# Designing a minibinder for a DUF2524 domain-containing protein

The target is a DUF2524 domain-containing protein from Bacillaceae.

Target sequence: MATHKSMDECLGRCENTLEYAQQQYEESAKQEHYNTDGYTDALMRLEDSFNELTVMKNSANDQQRDELDRMKIRVQDLQHAMVVRRR

Starting binder sequence: MLSEEEREFIRRRKRFLRSLLKLAALAADHVEERDDPEAERELDEIISNFWELKFNVEKGGVEEAEKYADIVEGAEDAEELMRRVEEEAEQ

The two are predicted to dock like this:
């Protein structure tokens, strides 16, 4: 069973990554000549978050796994939007 | 601590994501250089299918995805990429 502290820290890192990636996504929508460095970095950070959530599930109880799965869906959804929209 | 299998799976997912980003970049270059809406639609479909493969099949999906990642990594432009993807899909 994962500790409350380790769960809070993991989810907090994911929230920070989602916020960062959301900003990169919104910036790409505003600009015709988008700098791809931040966009690519955000996509890779989202992948790192997804993998971190997957690993955390190995030590999670049923309620913790549900919480991690919900976060994984949020991470996956934003990553998908950023991949599909990239041109 | 991560097992070797978990580390390898994560490495393969990251490689696949990098190839998907190259695919998106090749598609963007093609759209910018050519007025070819048919190719644009085909490239968008390939990107969507590639994304779905990443998340729909665990071990088998990663291995299958790596065949397409090899095509993307080796392709010099979107036209070559579309041709090779079509050839692989017909097998």
């Amino acid at each position: 069973m994962a500790t409350h502290k380790s769960m809070d820290e993991c989810l907090g890192r994911c929230e920070n990554t989602l916020e960062y990636a959301q900003q990169q996504y919104e910036e790409s929508a505003k600009q015709e000549h988008y700098n791809t460095d931040g966009y690519t970095d955000a996509l890779m950070r989202l992948e790192d978050s997804f993998n971190e959530l997957t690993v955390m599930k190995n030590s999670a109880n049923d309620q913790q796994r549900d919480e991690l799965d919900r976060m994984k869906i949020r991470v996956q959804d934003l990553q998908h939007a950023m991949v599909v929209r990239r041109r | 601590m991560l097992s070797e299998e978990e580390r390898e799976f994560i490495r393969r997912r990251k490689r696949f994501l990098r190839s998907l980003l190259k695919l998106a970049a090749l598609a963007a270059d093609h759209v910018e250089e050519r007025d070819d809406p048919e190719a644009e639609r085909e490239l968008d479909e390939i990107i969507s299918n590639f994304w779905e493969l990443k998340f729909n099949v665990e071990k088998g999906g990663v291995e299958e995805a790596e065949k397409y990642a090899d095509i993307v990594e080796g392709a010099e432009d979107a036209e070559e990429l579309m041709r090779r993807v079509e050839e692989e899909a017909e097998q």

All structures and binding outcomes here are computed predictions, and none has been tested experimentally.

## The first helix and the N-terminal loop

After R13G, the first candidate shows a large loss in predicted affinity relative to the starting design. R13, on the binder's first helix, lies against the target's E47 and F50 and forms a salt bridge with E47. Glycine supplies neither charge nor side-chain bulk, and no reliable bound arrangement emerges. The starting design remains the baseline, the best design so far and the parent of the next candidate.

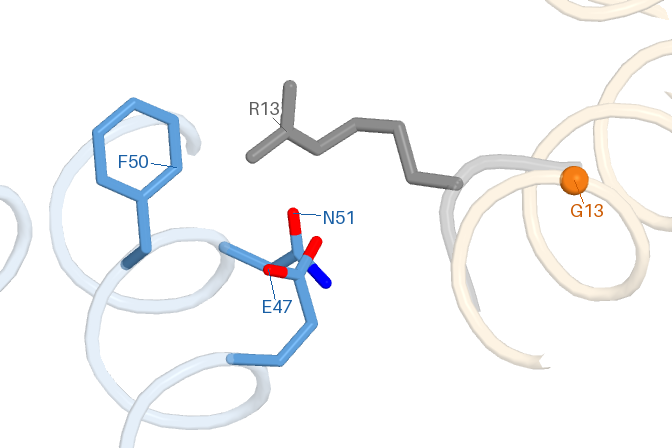
R13G is overlaid on the earlier design's pose near target E47, F50 and N51, with the old side chain gray, the new one orange and target residues blue. Here and below, any dashes link polar atoms that lie close in one sampled model; some don't hold up in repeat predictions, and the text doesn't count them.

In the L2Q variant, the predicted interaction with the target is strengthened. Leucine in the binder's N-terminal loop touches target V55, whereas glutamine makes no lasting contact. Binder K14 also comes to rest against target E47. A polar residue may suit this chain end, but the contacts do not clearly explain the gain. L2Q joins the baseline.

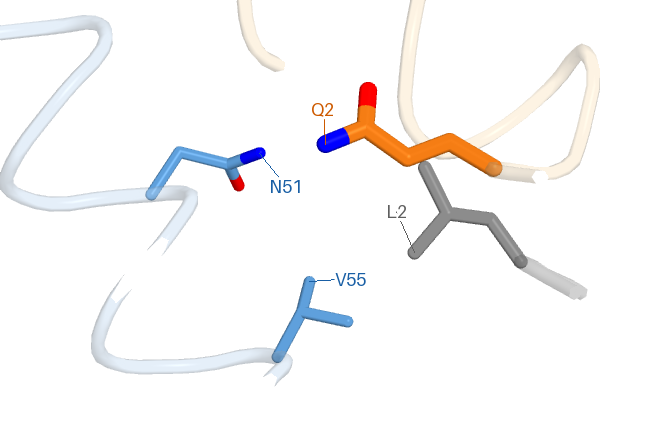
L2Q is shown with target N51 and V55.

## The second helix near target Q76

The prediction for F55E is an improvement. Phenylalanine on the binder's second helix contacts target F50 and Q76. Glutamate gives up F50 but still lies along Q76 and now hydrogen-bonds to it, despite coming near the like charge of target E47. Binder R13 gains contact with F50, while binder L20 and L21 lose contact with target V83 and T40. A slimmer side chain may fit this site better than the ring. F55E is carried forward.

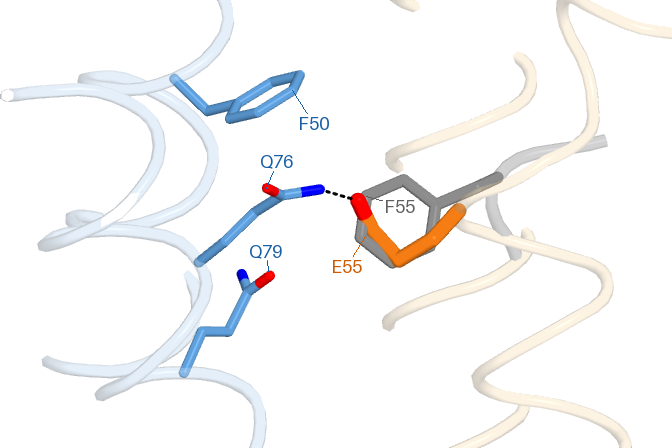
F55E is shown with target F50, Q76 and Q79.

Compared with the baseline, E55D produces looser predicted binding. Aspartate keeps the hydrogen bond to target Q76 and avoids the close approach to target E47. Being one methylene shorter, however, it no longer lies along Q76, and binder R13 loses contact with target F50. The fit against Q76 therefore seems to matter more than the hydrogen bond alone. The baseline keeps E55.

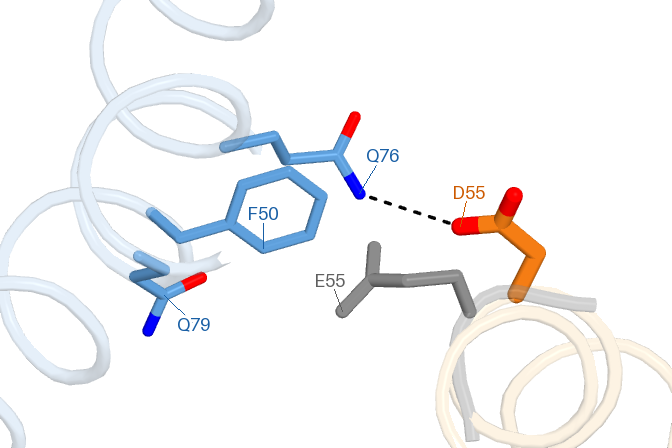
E55D is shown with target F50, Q76 and Q79.

## Along the first helix

After E6L+L21I, the binder shows a gain in predicted affinity over the baseline. Binder position 6 trades a hydrogen bond to target N58 for nonpolar contact with target V55. At position 21, isoleucine touches target L43 just as leucine does, and neighboring binder L20 regains target V83. Better hydrophobic coverage is a plausible explanation, although the effects of the two mutations cannot be separated. Both enter the baseline.

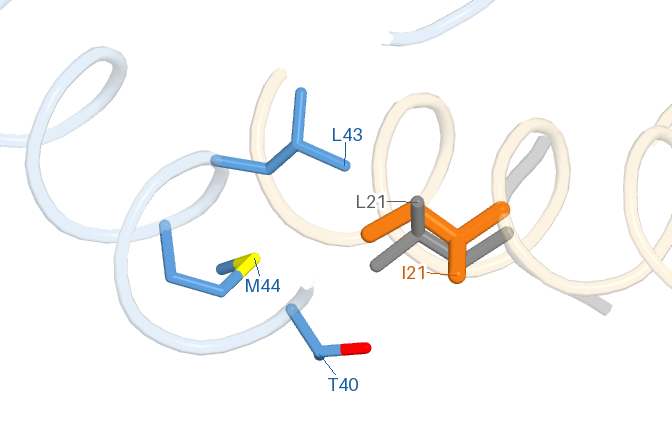
L21I is shown with target T40, L43 and M44.

## The rim and the outer surface

In the H30F+S48Q variant, the predicted interaction is preserved. Position 30, on the binder's first helix, has no persistent target contact as either histidine or phenylalanine. On the second helix, glutamine at 48 reaches farther than serine and forms a hydrogen bond with target H80. Such a bond may gain little over the bonds that both partners can make with water. Neither mutation is kept.

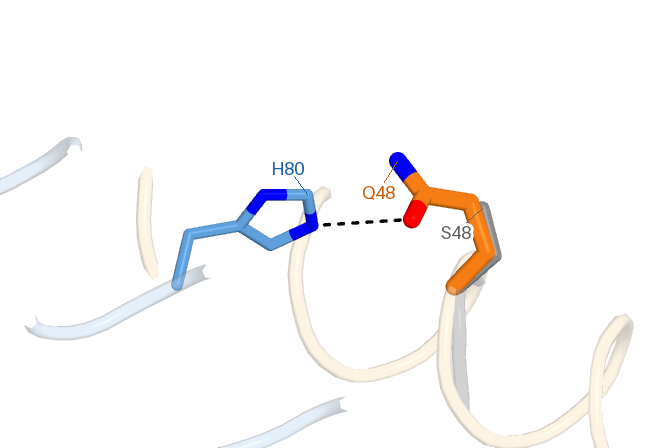
S48Q is shown with target H80.

D70R is predicted to be a neutral change. It reverses a charge on the binder's third helix, where neither aspartate nor arginine engages the target. Binder I21 picks up a contact with target T40, with no evident benefit. The baseline stands.

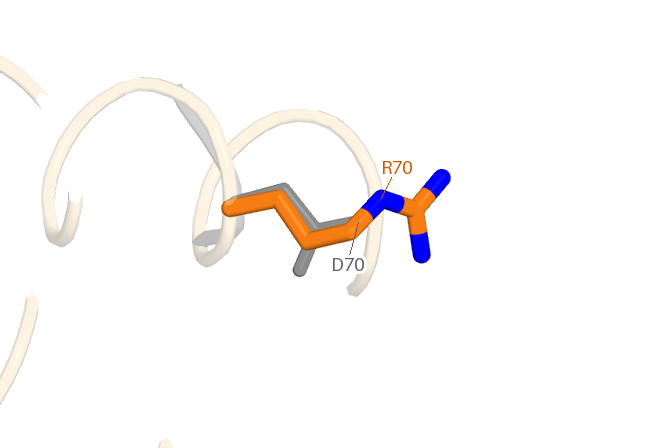
D70R is shown with no target residue close enough to be drawn.

Against the baseline, A28K produces equivalent predicted binding. Alanine on the binder's first helix only grazes target R86, and lysine brings a positive charge near target R85. The repulsion appears to cost little, perhaps because a flexible side chain at the rim can stay hydrated. A28 is retained.

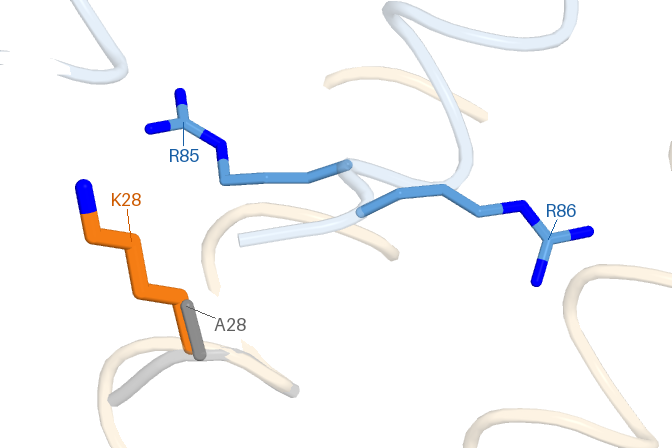
A28K is shown with target R85 and R86.

## The surface around target H80

After I10A+W51V, the binder shows a large loss in predicted affinity. W51, on its second helix, spreads across target Q79, H80 and V83, but valine reaches only H80. Alanine at binder position 10 still touches target N51, with a smaller side chain than isoleucine. Binder K14 and L17 also lose contact with target M44 and Q79, respectively. Reduced surface burial is a likely cause, though either mutation could contribute. Both are discarded.

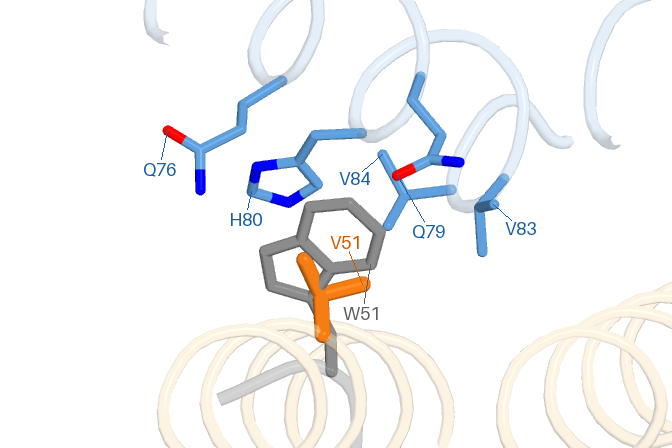
W51V is shown with target Q76, Q79, H80, V83 and V84.

In the W51V+E55R variant, the predicted interaction is weakened. Valine again touches only target H80. Arginine at binder position 55 lies against target Q76 and H80, hydrogen-bonds to H80 and forms a salt bridge with target D77. Another salt bridge joins binder E58 to target K72. These additions apparently fail to replace the broad face of tryptophan, although neither mutation is tested alone. The baseline is unchanged.

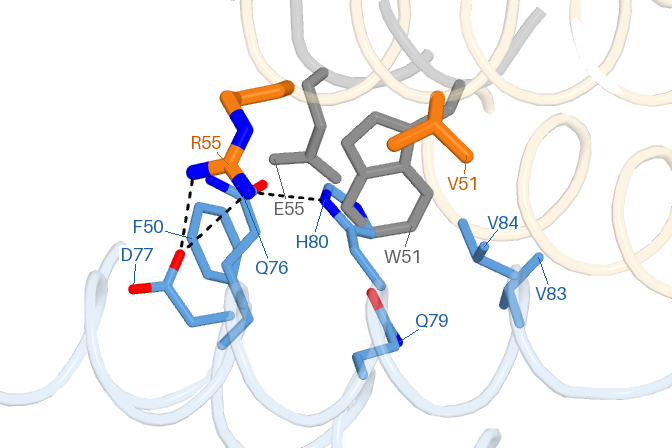
W51V+E55R is shown with target F50, Q76, D77, Q79, H80, V83 and V84.

## The first helix facing target E47 and V83

For R13N, the prediction is a major setback. Asparagine still touches target E47 and hydrogen-bonds to both E47 and target N51, but the salt bridge and the contact with target F50 are gone. The binder shifts on the target, and its L17 and K54 lose their contacts with target Q79. Short, neutral hydrogen-bonding groups seem a poor substitute for arginine's reach and charge. R13 stays.

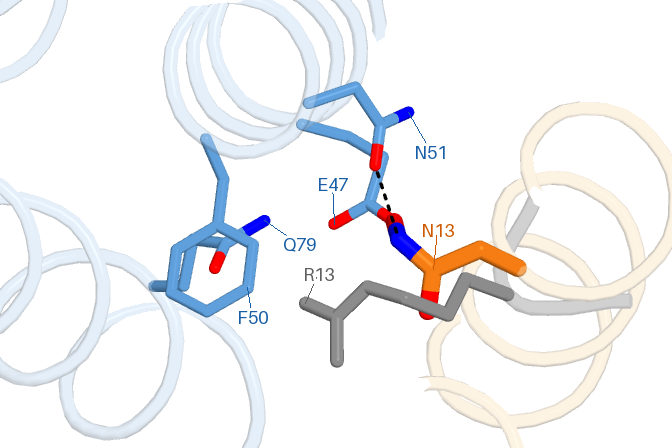
R13N is shown with target E47, F50, N51 and Q79.

Compared with the baseline, L6S+L20E produces much looser predicted binding. Serine at binder position 6 loses target V55. Glutamate at 20 still touches target V83, but places a charged side chain against a hydrophobic one, which probably carries a desolvation cost. Binder K54 also loses its bonds to target E47 and Q79. Both mutations remove a leucine from a nonpolar contact, so either may be responsible, and neither is kept.

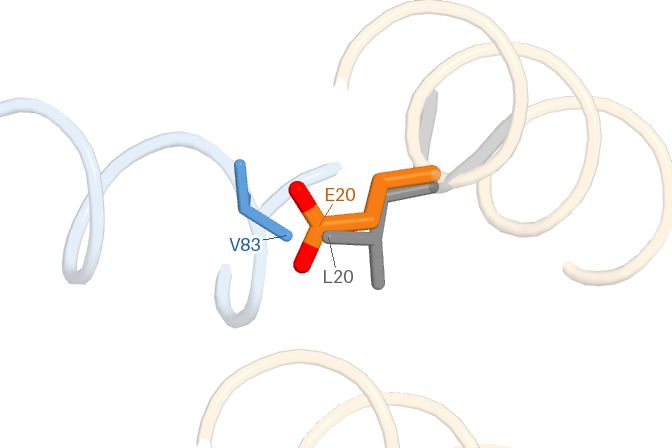
L20E is shown with target V83.

After L17F, the binder shows a loss in predicted affinity. L17 sits centrally on the first helix, against target M44, E47 and Q79. Phenylalanine keeps these contacts and adds target L43 and V83, but other parts of the interface loosen. Binder R13 no longer lies along target E47, binder K14 leaves M44, and binder E55 loses its hydrogen bond to target Q76. The ring may crowd the site, so that its extra contacts come at its neighbors' expense. The baseline keeps L17.

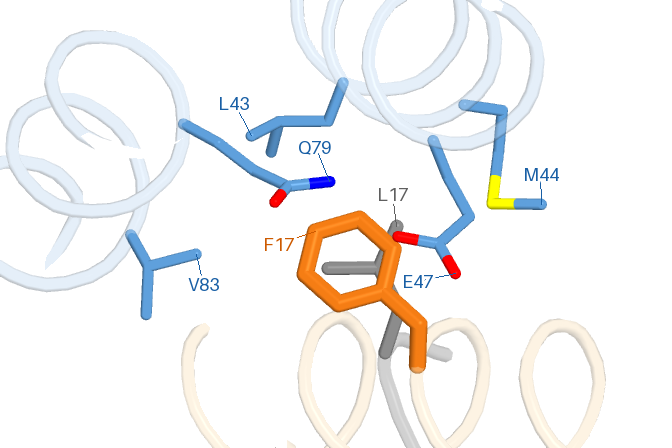
L17F is shown with target L43, M44, E47, Q79 and V83.

In the R13V variant, the predicted interaction is greatly weakened. Short, branched valine cannot form arginine's salt bridge with target E47 and is poorly shaped to reach across to target F50. As with glycine, no dependable binding pose is found, suggesting that a small hydrophobic group is not enough here. The mutation is discarded.

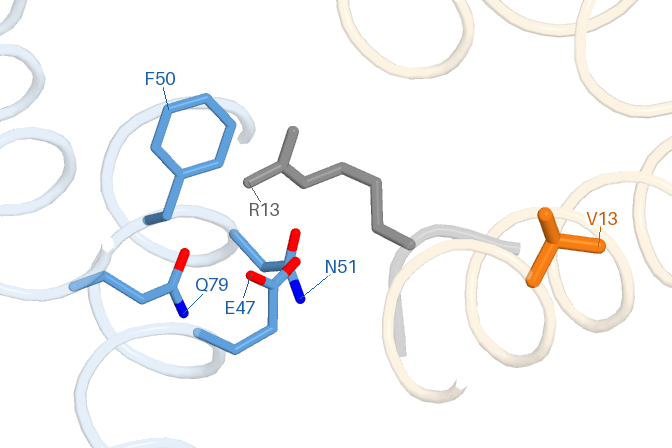
R13V is overlaid on the earlier design's pose near target E47, F50, N51 and Q79.

R13M+L17I amounts to a major predicted setback. Methionine is long but uncharged, and it only brushes target E47. Isoleucine at binder position 17 retains target M44, E47 and Q79, yet the pose shifts and binder E55 loses its hold on target Q76. Loss of the salt bridge would fit every other replacement of R13, though L17I may add to the effect. The baseline stands.

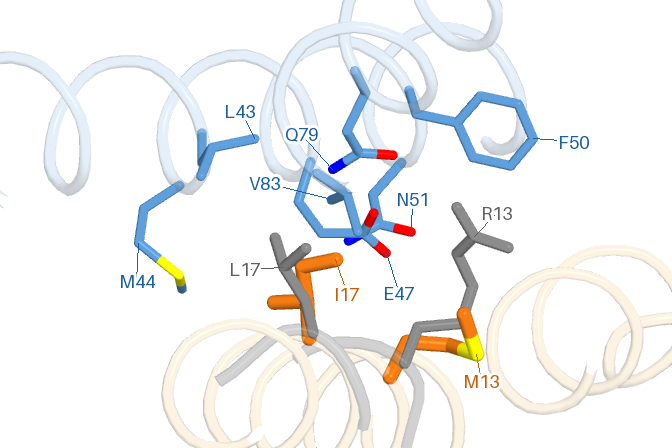
R13M+L17I is shown with target L43, M44, E47, F50, N51, Q79 and V83.

## The second helix and its adjoining loop

Relative to the baseline, E55I+G61A produces equivalent predicted binding. Isoleucine lies against target Q76 without glutamate's hydrogen bond, and binder W51 gains contact with Q76 as well. Position 61, in a binder loop, stays clear of the target with either residue. Together with F55E and E55D, this suggests that position 55 depends more on a medium-sized side chain fitting against Q76 than on charge. Neither mutation is adopted.

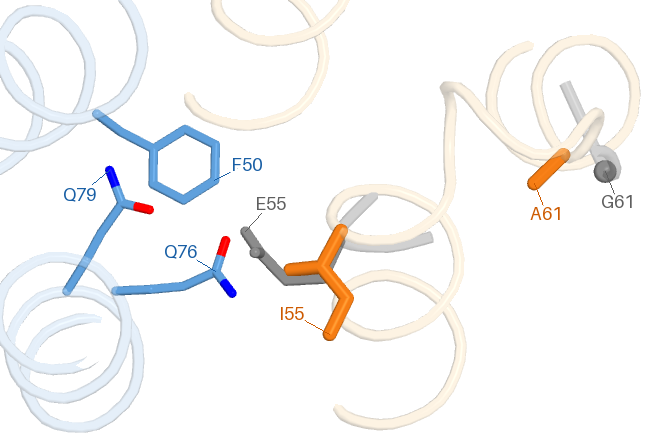
E55I+G61A is shown with target F50, Q76 and Q79.

## The length of the first helix

After L6E+L17I, the binder shows a large loss in predicted affinity. Glutamate at binder position 6 touches target V55 and restores the hydrogen bond to target N58. Isoleucine at 17 keeps target E47 and Q79 but loses M44, and binder E55 no longer lies along target Q76. A charge beside V55, or branching close to the backbone at 17, could each spoil the fit, and this pair cannot distinguish them. Both leucines remain.

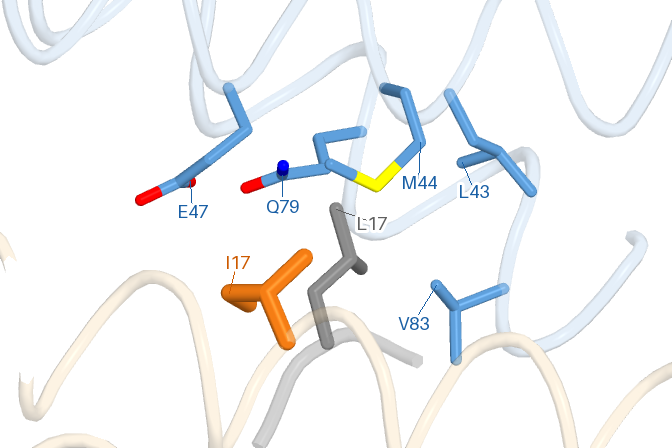
L17I is shown with target L43, M44, E47, Q79 and V83.

In the E32V variant, the predicted interaction is preserved. Position 32 lies toward the far end of the binder's first helix, where neither glutamate nor valine makes a lasting target contact. Removing the charge leaves the contacts elsewhere intact, and the baseline keeps E32.

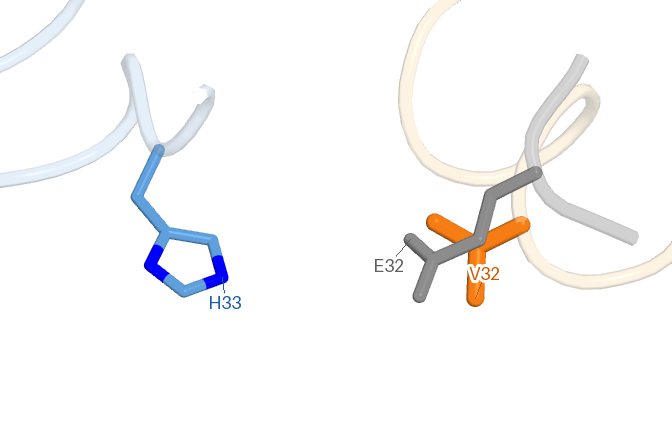
E32V is shown with target H33.

## The second helix between target E47 and Q79

The prediction for K54F is a neutral change. Lysine on the binder's second helix forms a salt bridge with target E47 and a hydrogen bond with target Q79. Phenylalanine only skims these residues and target Q76. Binder R13 and W51 gain contacts with Q76, perhaps compensating, while binder E55 loses its hydrogen bond there. Unlike R13, K54 seems dispensable as a partner for E47, but the mutation brings no advantage and is not kept.

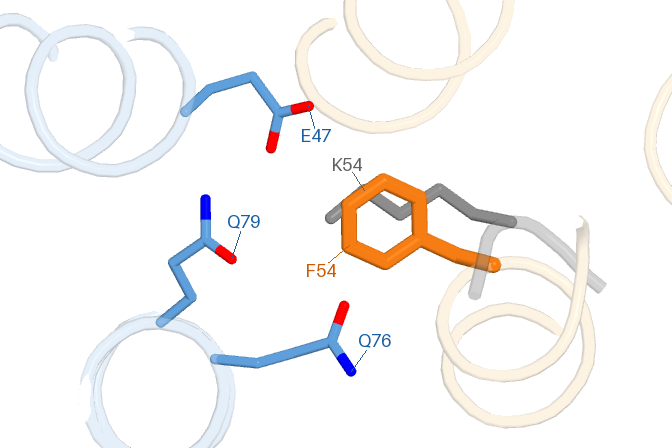
K54F is shown with target E47, Q76 and Q79.

## The assembled interface

The best design carries L2Q+E6L+L21I+F55E. Its interface is modelled with confidence, and its predicted binding is much better than that of the starting design.

Final binder sequence: MQSEELREFIRRRKRFLRSLIKLAALAADHVEERDDPEAERELDEIISNFWELKENVEKGGVEEAEKYADIVEGAEDAEELMRRVEEEAEQ

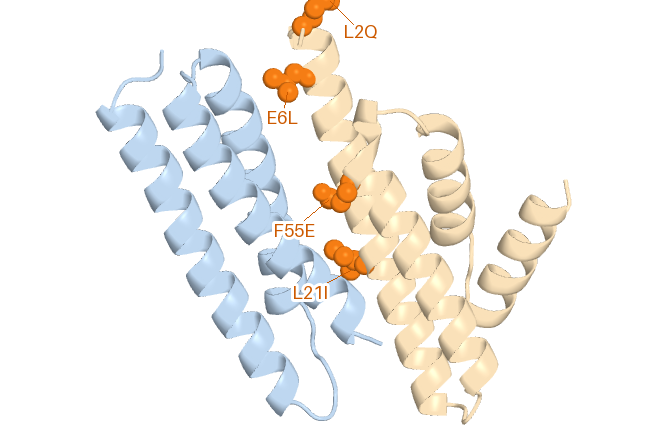
The whole final complex is shown with the target pale blue, the binder pale orange and the side chains that differ from the start as orange spheres.

The predictions favor a binder that lays two helices against the target's helical surface, with arginine at position 13 pairing with target E47 and touching F50. Every candidate lacking this arginine is predicted to bind far worse, whether the replacement is tiny, polar or hydrophobic.

Around it, the preferred first helix presents aliphatic side chains: binder L6 against target V55, I10 against N51, L17 against M44, E47 and Q79, L20 against V83, and I21 against L43. Position 17 does better with leucine than with phenylalanine, while the evidence for the others comes from paired mutations. Binder K14 forms a salt bridge with target D48, and binder R18 and A24 touch target M44 and R86, but these positions are untested.

On the second helix, the predictions favor the broad ring of binder W51 across target Q79, H80 and V83, again on the evidence of paired mutations. Position 55 suits a medium-sized side chain against target Q76, with glutamate preferred to phenylalanine or aspartate and isoleucine apparently comparable. Position 54 accepts lysine or phenylalanine, and the N-terminal loop does better with glutamine than with leucine at position 2.

The changes to avoid, by these predictions, are replacing R13, crowding position 17, shrinking the broad contacts, and placing polar or charged groups against target V55 and V83. The mutations tried at the rim and away from the target bring no predicted gain, even when they add a hydrogen bond.